# A minibinder for an Echinostoma caproni PH domain-containing protein

The target is a PH domain-containing protein from Echinostoma caproni.

Target sequence: MDIPVIEPLNLHRSPSEIDEWVEHFELWYSIRKGGMQKQSVLFLTLGGRELYFLVKNLAFPNVPAELPFEKLKSLLLDYILPMDFQATERAKFKSMIRAANMPC

Starting minibinder: GSEEEEEEEEEEELEELEEEFDELQEELVEEVEKMVDKIEKAEEAAAENGIDPETVEEIIMNIMDKTDDKFDELADKAIEIFEKMDS

Predicted complex (target, then binder):
Amino acid sequence: MDIPVIEPLNLHRSPSEIDEWVEHFELWYSIRKGGMQKQSVLFLTLGGRELYFLVKNLAFPNVPAELPFEKLKSLLLDYILPMDFQATERAKFKSMIRAANMPC
Amino acid sequence: GSEEEEEEEEEEELEELEEEFDELQEELVEEVEKMVDKIEKAEEAAAENGIDPETVEEIIMNIMDKTDDKFDELADKAIEIFEKMDS
Repeated sequence: MDIPVIEPLNLHRSPSEIDEWVEHFELWYSIRKGGMQKQSVLFLTLGGRELYFLVKNLAFPNVPAELPFEKLKSLLLDYILPMDFQATERAKFKSMIRAANMPC
Repeated sequence: GSEEEEEEEEEEELEELEEEFDELQEELVEEVEKMVDKIEKAEEAAAENGIDPETVEEIIMNIMDKTDDKFDELADKAIEIFEKMDS
């Protein structure tokens, strides 16, 4: 039996590498015991604080850890994949990073 | 305080929470690495001793179950950090 390994997400990799990481996370979690909230919480933890704040901005006003994993997944993937979506979300991402790390 | 002082305090509190977050992620990664190491060692010992595949699977499932208990504990800690970061 191959036991999948999981490493922290690196948001600086290509969109296809991030998409692959999400698939590996899903496989890794599929053999874990836990419910939907545990999956969301572990996703955000392995994703790191950059992912956390990205998703917090995309999900506003919802709390990221209370969202179902499938929603968190779609928020991330819709943001990073090149679709009609990309330009708008890039502007939101830059605004979110600035607010989180800098004084007004 | 002024609004500038409040924003500076919020940045310092966020930095402390971010450090706690990074430490929790490191702990989670450590637990995953420990699980993988235990499974690899169990597979090596099974090969050396001719242990039947069903017994090896039971050992691996037990390692994974114990690791899931650790993940439950870490998830609880993460929720506390996330609540502070959202407040």

All structures here are computed, and the effects on binding are estimates drawn from them that no experiment has tested.

## The surface around target Tyr52 and Thr45

What, does p.Glu18Leu + p.Phe82Leu + p.Met85Leu + p.Asp86His do to binding?

Prediction: Decline, and a large one. On the binder's first helix, Leu18 touches target Phe53 but gives up a salt bridge to Arg49. On its second, Leu82 loses target Ala65, Leu85 loses Phe53 and Lys56, and His86 forfeits both a hydrogen bond to Tyr52 and a salt bridge to Lys56. The starting sequence remains the working design.

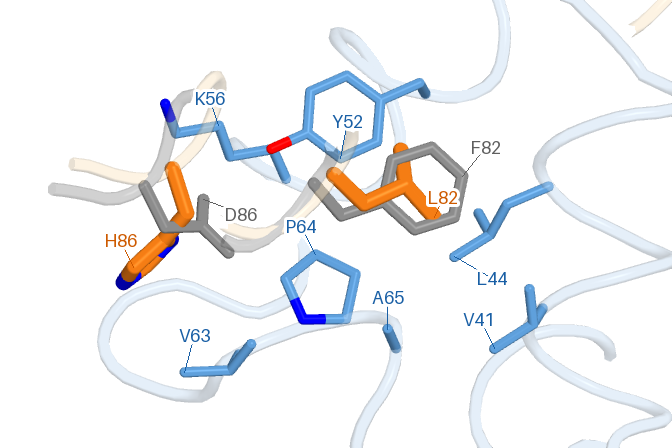
Binder p.Phe82Leu + p.Asp86His beside target Tyr52, Lys56 and Ala65, with old side chains gray, new ones orange and target residues blue. In every panel, a dashed line is a polar contact in that particular model; only those that persist from model to model count as bonds in the text.

Is p.Leu14Lys + p.Leu28Lys + p.Ile79Phe likely to make the binder stickier?

Prediction: No, likely far less sticky. The candidate finds no reliable placement on the target. Binder Leu28 normally nestles against target Leu42, Thr45 and Leu46, a largely nonpolar patch where a charge is plausibly costly. Phe79 also adds bulk where the binder meets target Val41.

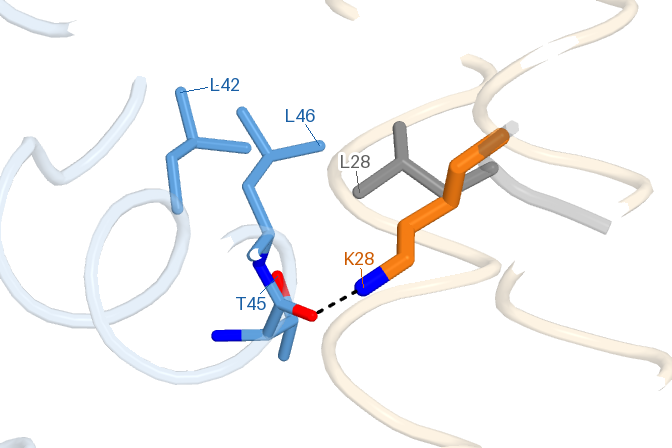
Binder p.Leu28Lys near target Leu42, Thr45 and Leu46.

Could you check whether p.Phe21Trp + p.Ile39Val + p.Glu43Tyr + p.Met64Phe gives the target a stronger partner?

Prediction: No, a much weaker one. Binder Trp21 keeps phenylalanine's contacts and adds a hydrogen bond to the target Thr45 backbone. Val39 still meets target Ile3, while Tyr43 and Phe64 settle against Met1 and Ile31. Binder Met85 does lose its hold on target Tyr52 and Lys56, but the contacts do not readily explain so large a drop.

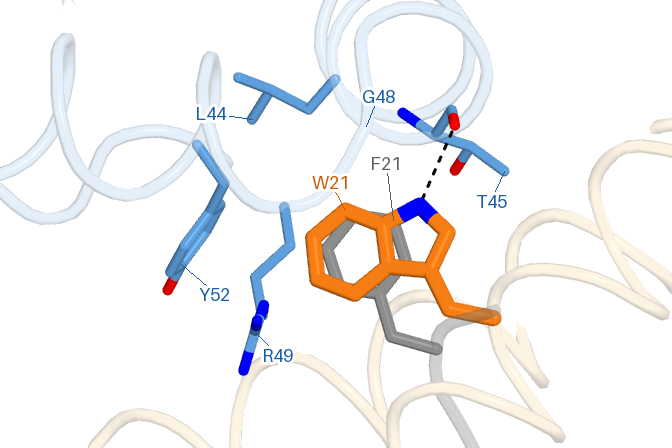
Binder p.Phe21Trp among target Thr45, Gly48, Arg49 and Tyr52.

## Polar contacts at target Leu46, Arg32 and Lys38

Is p.Gln25Tyr + p.Asp65Glu + p.Asp68Glu better, worse or the same as the working design for binding?

Prediction: Far worse. The modelled complex becomes uncertain. In the working design, binder Gln25 hydrogen-bonds to the backbone of target Thr45 and Leu46, an arrangement a bulky ring probably cannot copy. Binder Asp68 pairs with target Arg32 and bonds to the Lys33 backbone; glutamate preserves the charge but changes the reach.

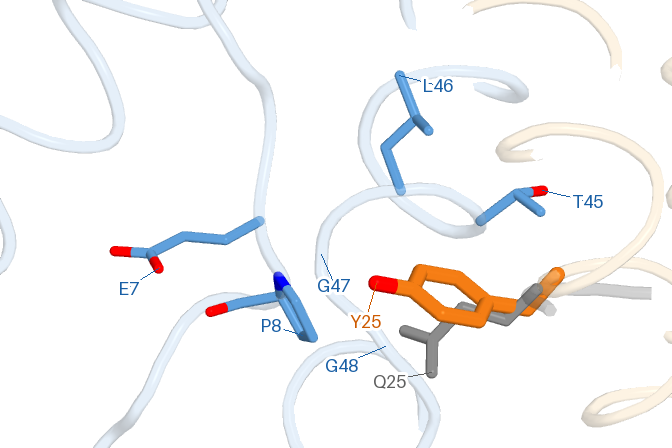
Binder p.Gln25Tyr near target Pro8, Thr45 and Leu46.

Which word sums up the binding effect of p.Glu11Arg + p.Glu18Asp + p.Asp68Gln?

Prediction: Decline, a steep one. No dependable binding arrangement emerges. Binder position 11 has no steady contact to lose, but Asp18 shortens the acid that reaches target Arg49, and neutral Gln68 cannot form a salt bridge with target Arg32. Either could contribute.

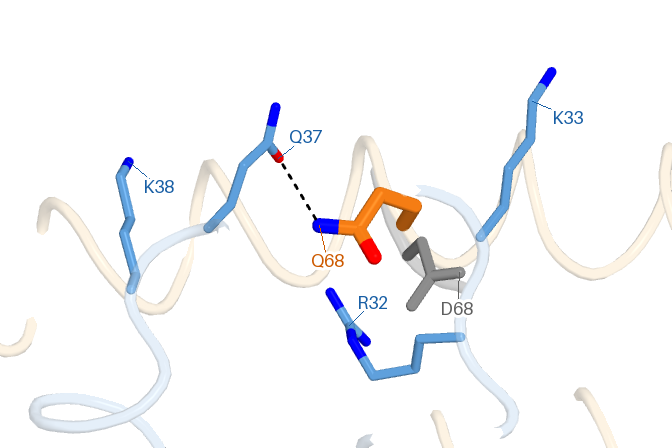
Binder p.Asp68Gln beside target Arg32 and Lys33.

Should p.Leu24Gln + p.Asp68Tyr + p.Asp72Trp make the binder cling more tightly?

Prediction: No, likely much less tightly. Where this candidate would sit is unclear. Binder Leu24 only grazes target Thr45, whereas Asp68 and Asp72 form salt bridges with target Arg32 and Lys38. Replacing both small acids with large rings probably suits this positively charged patch poorly.

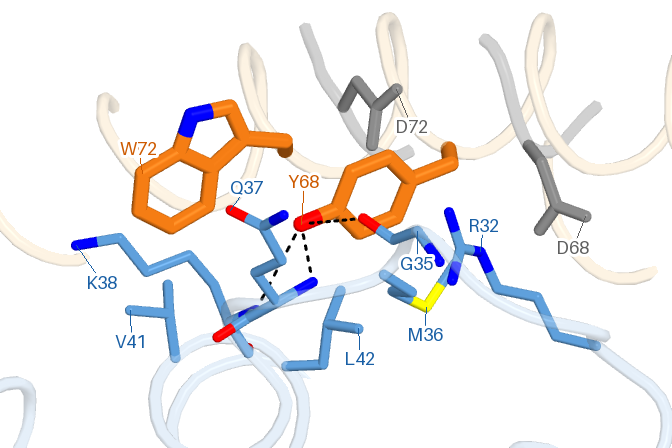
Binder p.Asp68Tyr + p.Asp72Trp near target Arg32 and Lys38.

## The target surface from Lys38 to Lys56

Does p.Glu18Met + p.Ile79Val + p.Phe82Ser offer the target a stronger partner?

Prediction: No, a far weaker one. Binder Met18 trades the salt bridge with target Arg49 for contact with Phe53, and Val79 still touches target Val41. The conspicuous loss is at binder position 82: phenylalanine covers target Val41, Leu44, Tyr52 and Ala65, while little serine merely brushes the last two. That lost nonpolar packing is a likely cause.

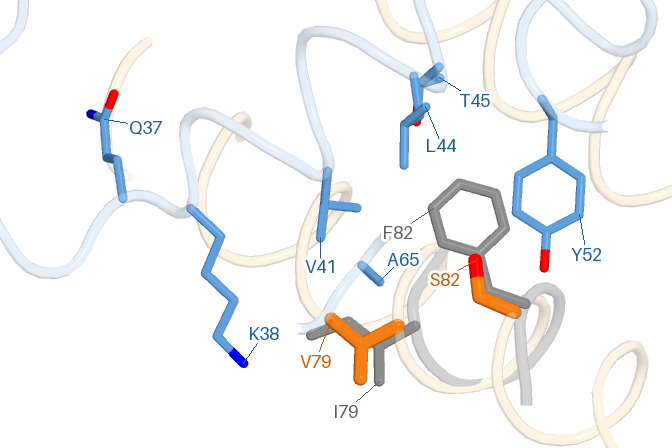
Binder p.Ile79Val + p.Phe82Ser facing target Val41, Leu44, Tyr52 and Ala65.

Would you expect p.Glu18Tyr + p.Phe21Ile + p.Asp86Trp to bind better, worse or the same?

Prediction: Much worse. The candidate has no trustworthy position on the target. It removes the binder acids paired with target Arg49 and Lys56, and replaces the ring lying over target Gly48 with a branched side chain. The share belonging to each substitution is unknown.

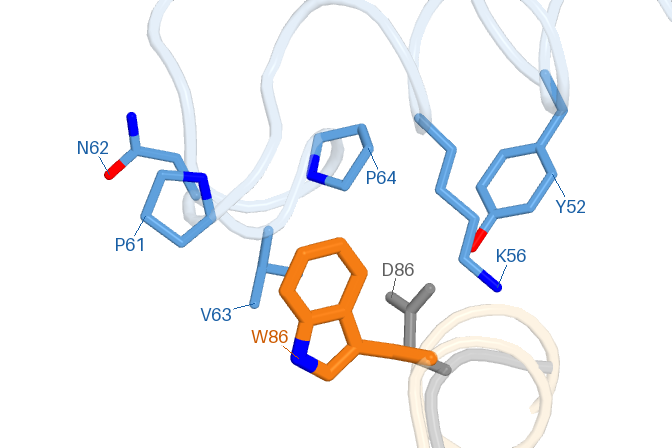
Binder p.Asp86Trp near target Tyr52, Lys56 and Val63.

What happens to binding with p.Met35Leu + p.Asp72Ile + p.Ala75Gly?

Prediction: Decline, by a wide margin. Binder positions 35 and 75 make only glancing contacts before and after, though glycine may loosen the second helix. Ile72 loses the salt bridge to target Lys38, and the unchanged binder Asp68 loses its hydrogen bond to the target Lys33 backbone. New packing between binder Met61 and that lysine apparently cannot compensate.

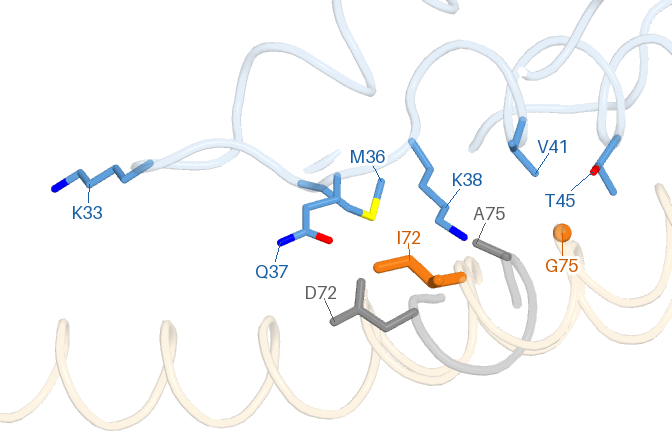
Binder p.Asp72Ile + p.Ala75Gly beside target Gln37, Lys38 and Val41.

Is the binder likely to be stickier with p.Phe21Asn + p.Phe71Ile + p.Asp86Val?

Prediction: No, likely far less sticky. No convincing complex is modelled. The binder gives up one ring against target Gly48 and Tyr52, another against Trp28 and Arg32, and the acid that meets Lys56. The combined loss of nonpolar surface and charge pairing may be too much.

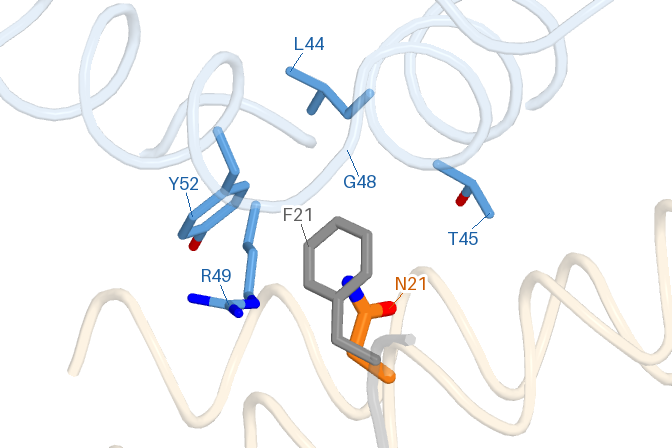
Binder p.Phe21Asn, overlaid on the working design's pose, near target Thr45, Gly48, Arg49 and Tyr52.

Can you tell whether p.Glu11Asp + p.Ala75Pro + p.Phe82Met makes a stronger partner for the target?

Prediction: No, a much weaker one. Binder position 11 still makes no lasting contact. Pro75 gains packing against target Lys38, Val41 and Leu42, but proline lacks the backbone hydrogen a helix needs and may distort it. Met82 keeps target Leu44 and Tyr52 while losing Val41 and Ala65, suggesting that it covers this patch less fully than the ring.

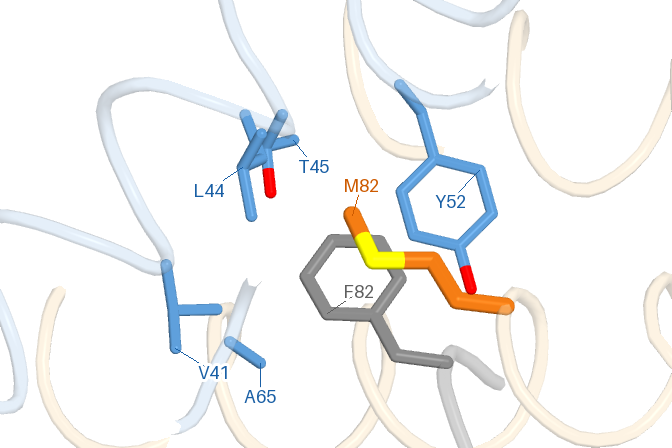
Binder p.Phe82Met facing target Val41, Leu44, Tyr52 and Ala65.

## The patches around target Trp28, Leu46 and Arg49

Is p.Glu11Met + p.Phe21Ile + p.Phe71Trp + p.Met85Ile a better, worse or equal binder?

Prediction: About the same. Binder Met11 makes no steady contact, Ile21 retains only target Gly48, and Ile85 only Tyr52. Meanwhile Trp71 leaves target Arg32 and spreads across Ile6, Trp28, Leu42 and Leu46, so its broader nonpolar contact may offset those losses. The starting sequence is still the working design.

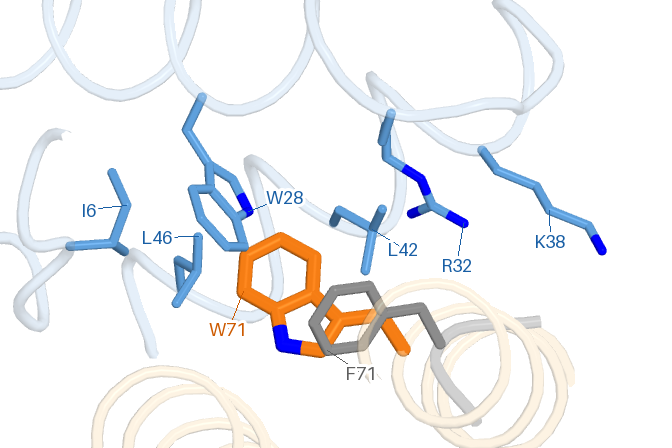
Binder p.Phe71Trp among target Ile6, Trp28, Leu42 and Leu46.

What verdict describes the binding effect of p.Glu18Trp + p.Asp22Trp + p.Ala78Tyr + p.Phe82Leu?

Prediction: Decline, a severe one. The candidate's placement is unresolved. Both binder acids paired with target Arg49 disappear, Tyr78 may crowd a spot where alanine just reaches target Val41 and Thr45, and binder position 82 again loses its ring.

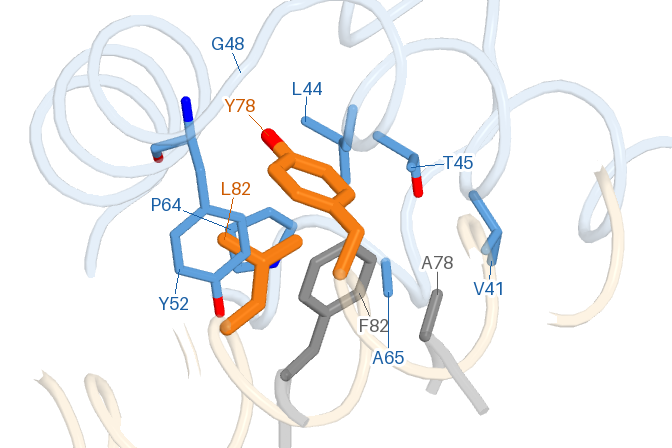
Binder p.Ala78Tyr + p.Phe82Leu, superimposed on the working design's pose, near target Val41, Thr45 and Tyr52.

Will p.Leu28Met + p.Glu33Lys + p.Met61Asp make the binder stickier?

Prediction: Yes, likely stickier. Binder Met28 preserves the packing against target Leu42, Thr45 and Leu46. Two previously idle binder positions join in: Lys33 rests on target Val5, and Asp61 on target Lys33, whose charge it complements. Binder Phe71 also reaches target Leu42, and Gln25 shifts from Pro8 toward Leu46 and Gly48, losing its hydrogen bond to Thr45.

The wider contact may explain the gain, though no substitution is tested alone. All three carry forward into the new working design.

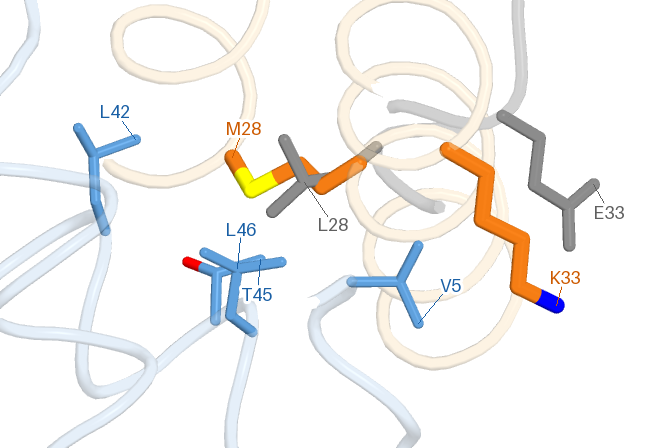
Binder p.Leu28Met + p.Glu33Lys beside target Val5, Leu42, Thr45 and Leu46.

Does the target get a stronger partner from p.Gln25Val + p.Met28Pro + p.Thr67Ile + p.Asp72Thr?

Prediction: No, one far weaker than the new working design. No reliable complex emerges. Binder Val25 has no side-chain donor for the hydrogen bond to the target Leu46 backbone, and Pro28 may kink the first helix where it packs against the target. Binder Thr67 and Asp72 have only faint contacts to lose at this stage.

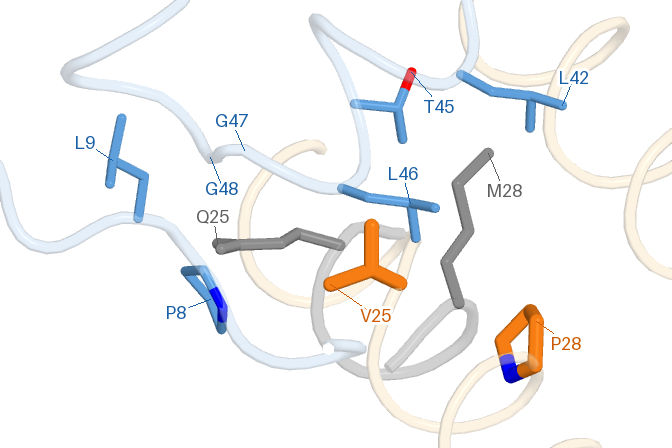
Binder p.Gln25Val + p.Met28Pro near target Leu42, Thr45 and Leu46.

How does p.Val29Met + p.Asp65Gln + p.Asp72Ile + p.Phe82Ile compare with the working design for binding: better, worse or the same?

Prediction: Far worse. Binder Met29 exchanges target Pro8 for Ile6, Glu7 and Leu46, Gln65 still skims target Lys33, and Ile72 makes no lasting contact. Ile82 retains only target Tyr52 of phenylalanine's four neighbors, again suggesting that this patch favors a broad ring.

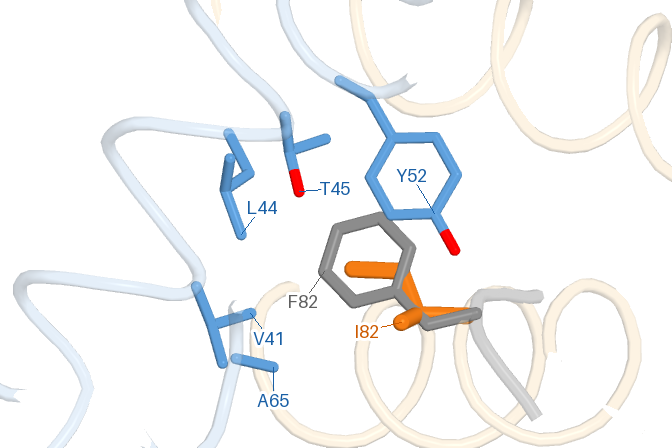
Binder p.Phe82Ile facing target Val41, Leu44, Tyr52 and Ala65.

What, is the binding consequence of p.Glu18Leu + p.Phe21Met + p.Val29Ile + p.Met64Leu?

Prediction: Improvement. Binder Leu18 lies against target Arg49 and Phe53, and although its salt bridge is gone, binder Glu15 now pairs with that arginine. Met21 keeps target Gly48 and Tyr52, Ile29 stays on Pro8, and Leu64 moves from Met1 to Ile31. Binder Met35 also reaches target Ile31, and Asp72 gains a salt bridge to target Arg32.

Leu18 appears in the first candidate too, with the opposite predicted result, so its companions evidently matter. All four substitutions carry forward.

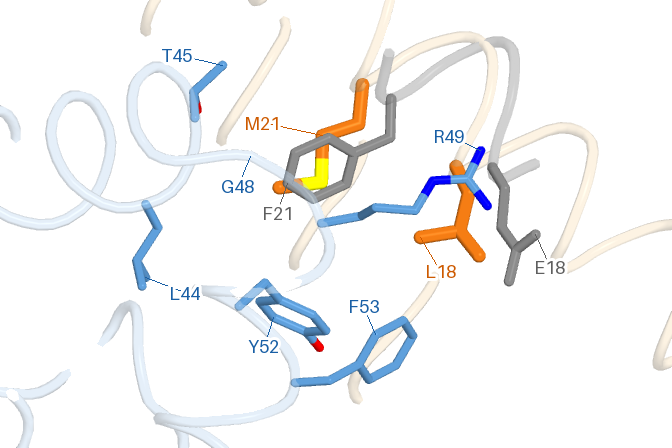
Binder p.Glu18Leu + p.Phe21Met beside target Gly48, Arg49, Tyr52 and Phe53.

## The whole interface

The best design carries p.Glu18Leu + p.Phe21Met + p.Leu28Met + p.Val29Ile + p.Glu33Lys + p.Met61Asp + p.Met64Leu. It is predicted to bind far better than the start, and its interface is modelled with confidence.

Final sequence: GSEEEEEEEEEEELEELLEEMDELQEEMIEEVKKMVDKIEKAEEAAAENGIDPETVEEIIDNILDKTDDKFDELADKAIEIFEKMDS

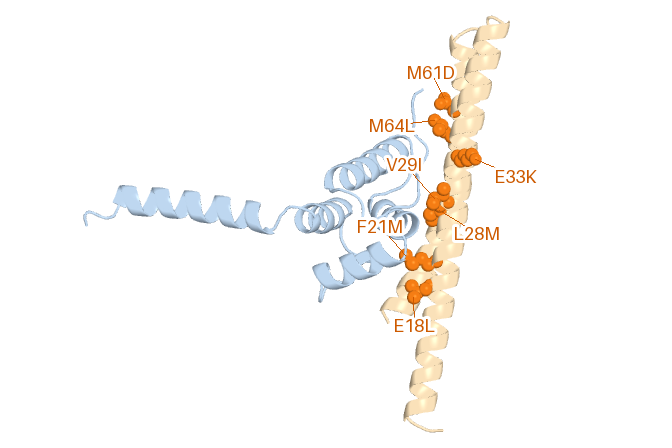
The final complex, with the target pale blue, the binder pale orange and side chains that differ from the start as orange spheres.

What does this target want from a binder? Since every candidate combines substitutions, preferences at single positions are inferences.

The predictions favor broad nonpolar packing from both helices. Binder Phe82 covers target Val41, Leu44, Tyr52 and Ala65, and every candidate replacing it fares much worse. Position 71 suits an aromatic ring against target Trp28, and position 28 suits methionine or leucine against Leu42 and Leu46. Leu18 and Met21 can together cover the area around target Tyr52 and Phe53, while binder Ile29, Val32, Met35, Val36 and Ile39 line the target's N-terminal loop.

They also favor well-placed polar partners: binder Gln25 for the target Leu46 backbone, Glu15 and Asp22 for Arg49, Asp68 and Asp72 for Arg32, Lys33 and Lys38, and Asp86 for Tyr52 and Lys56. They argue against replacing binder Gln25, Asp68, Asp72 or Asp86, shrinking Phe82, putting a charge at position 28, or placing proline or glycine within the contacting helices.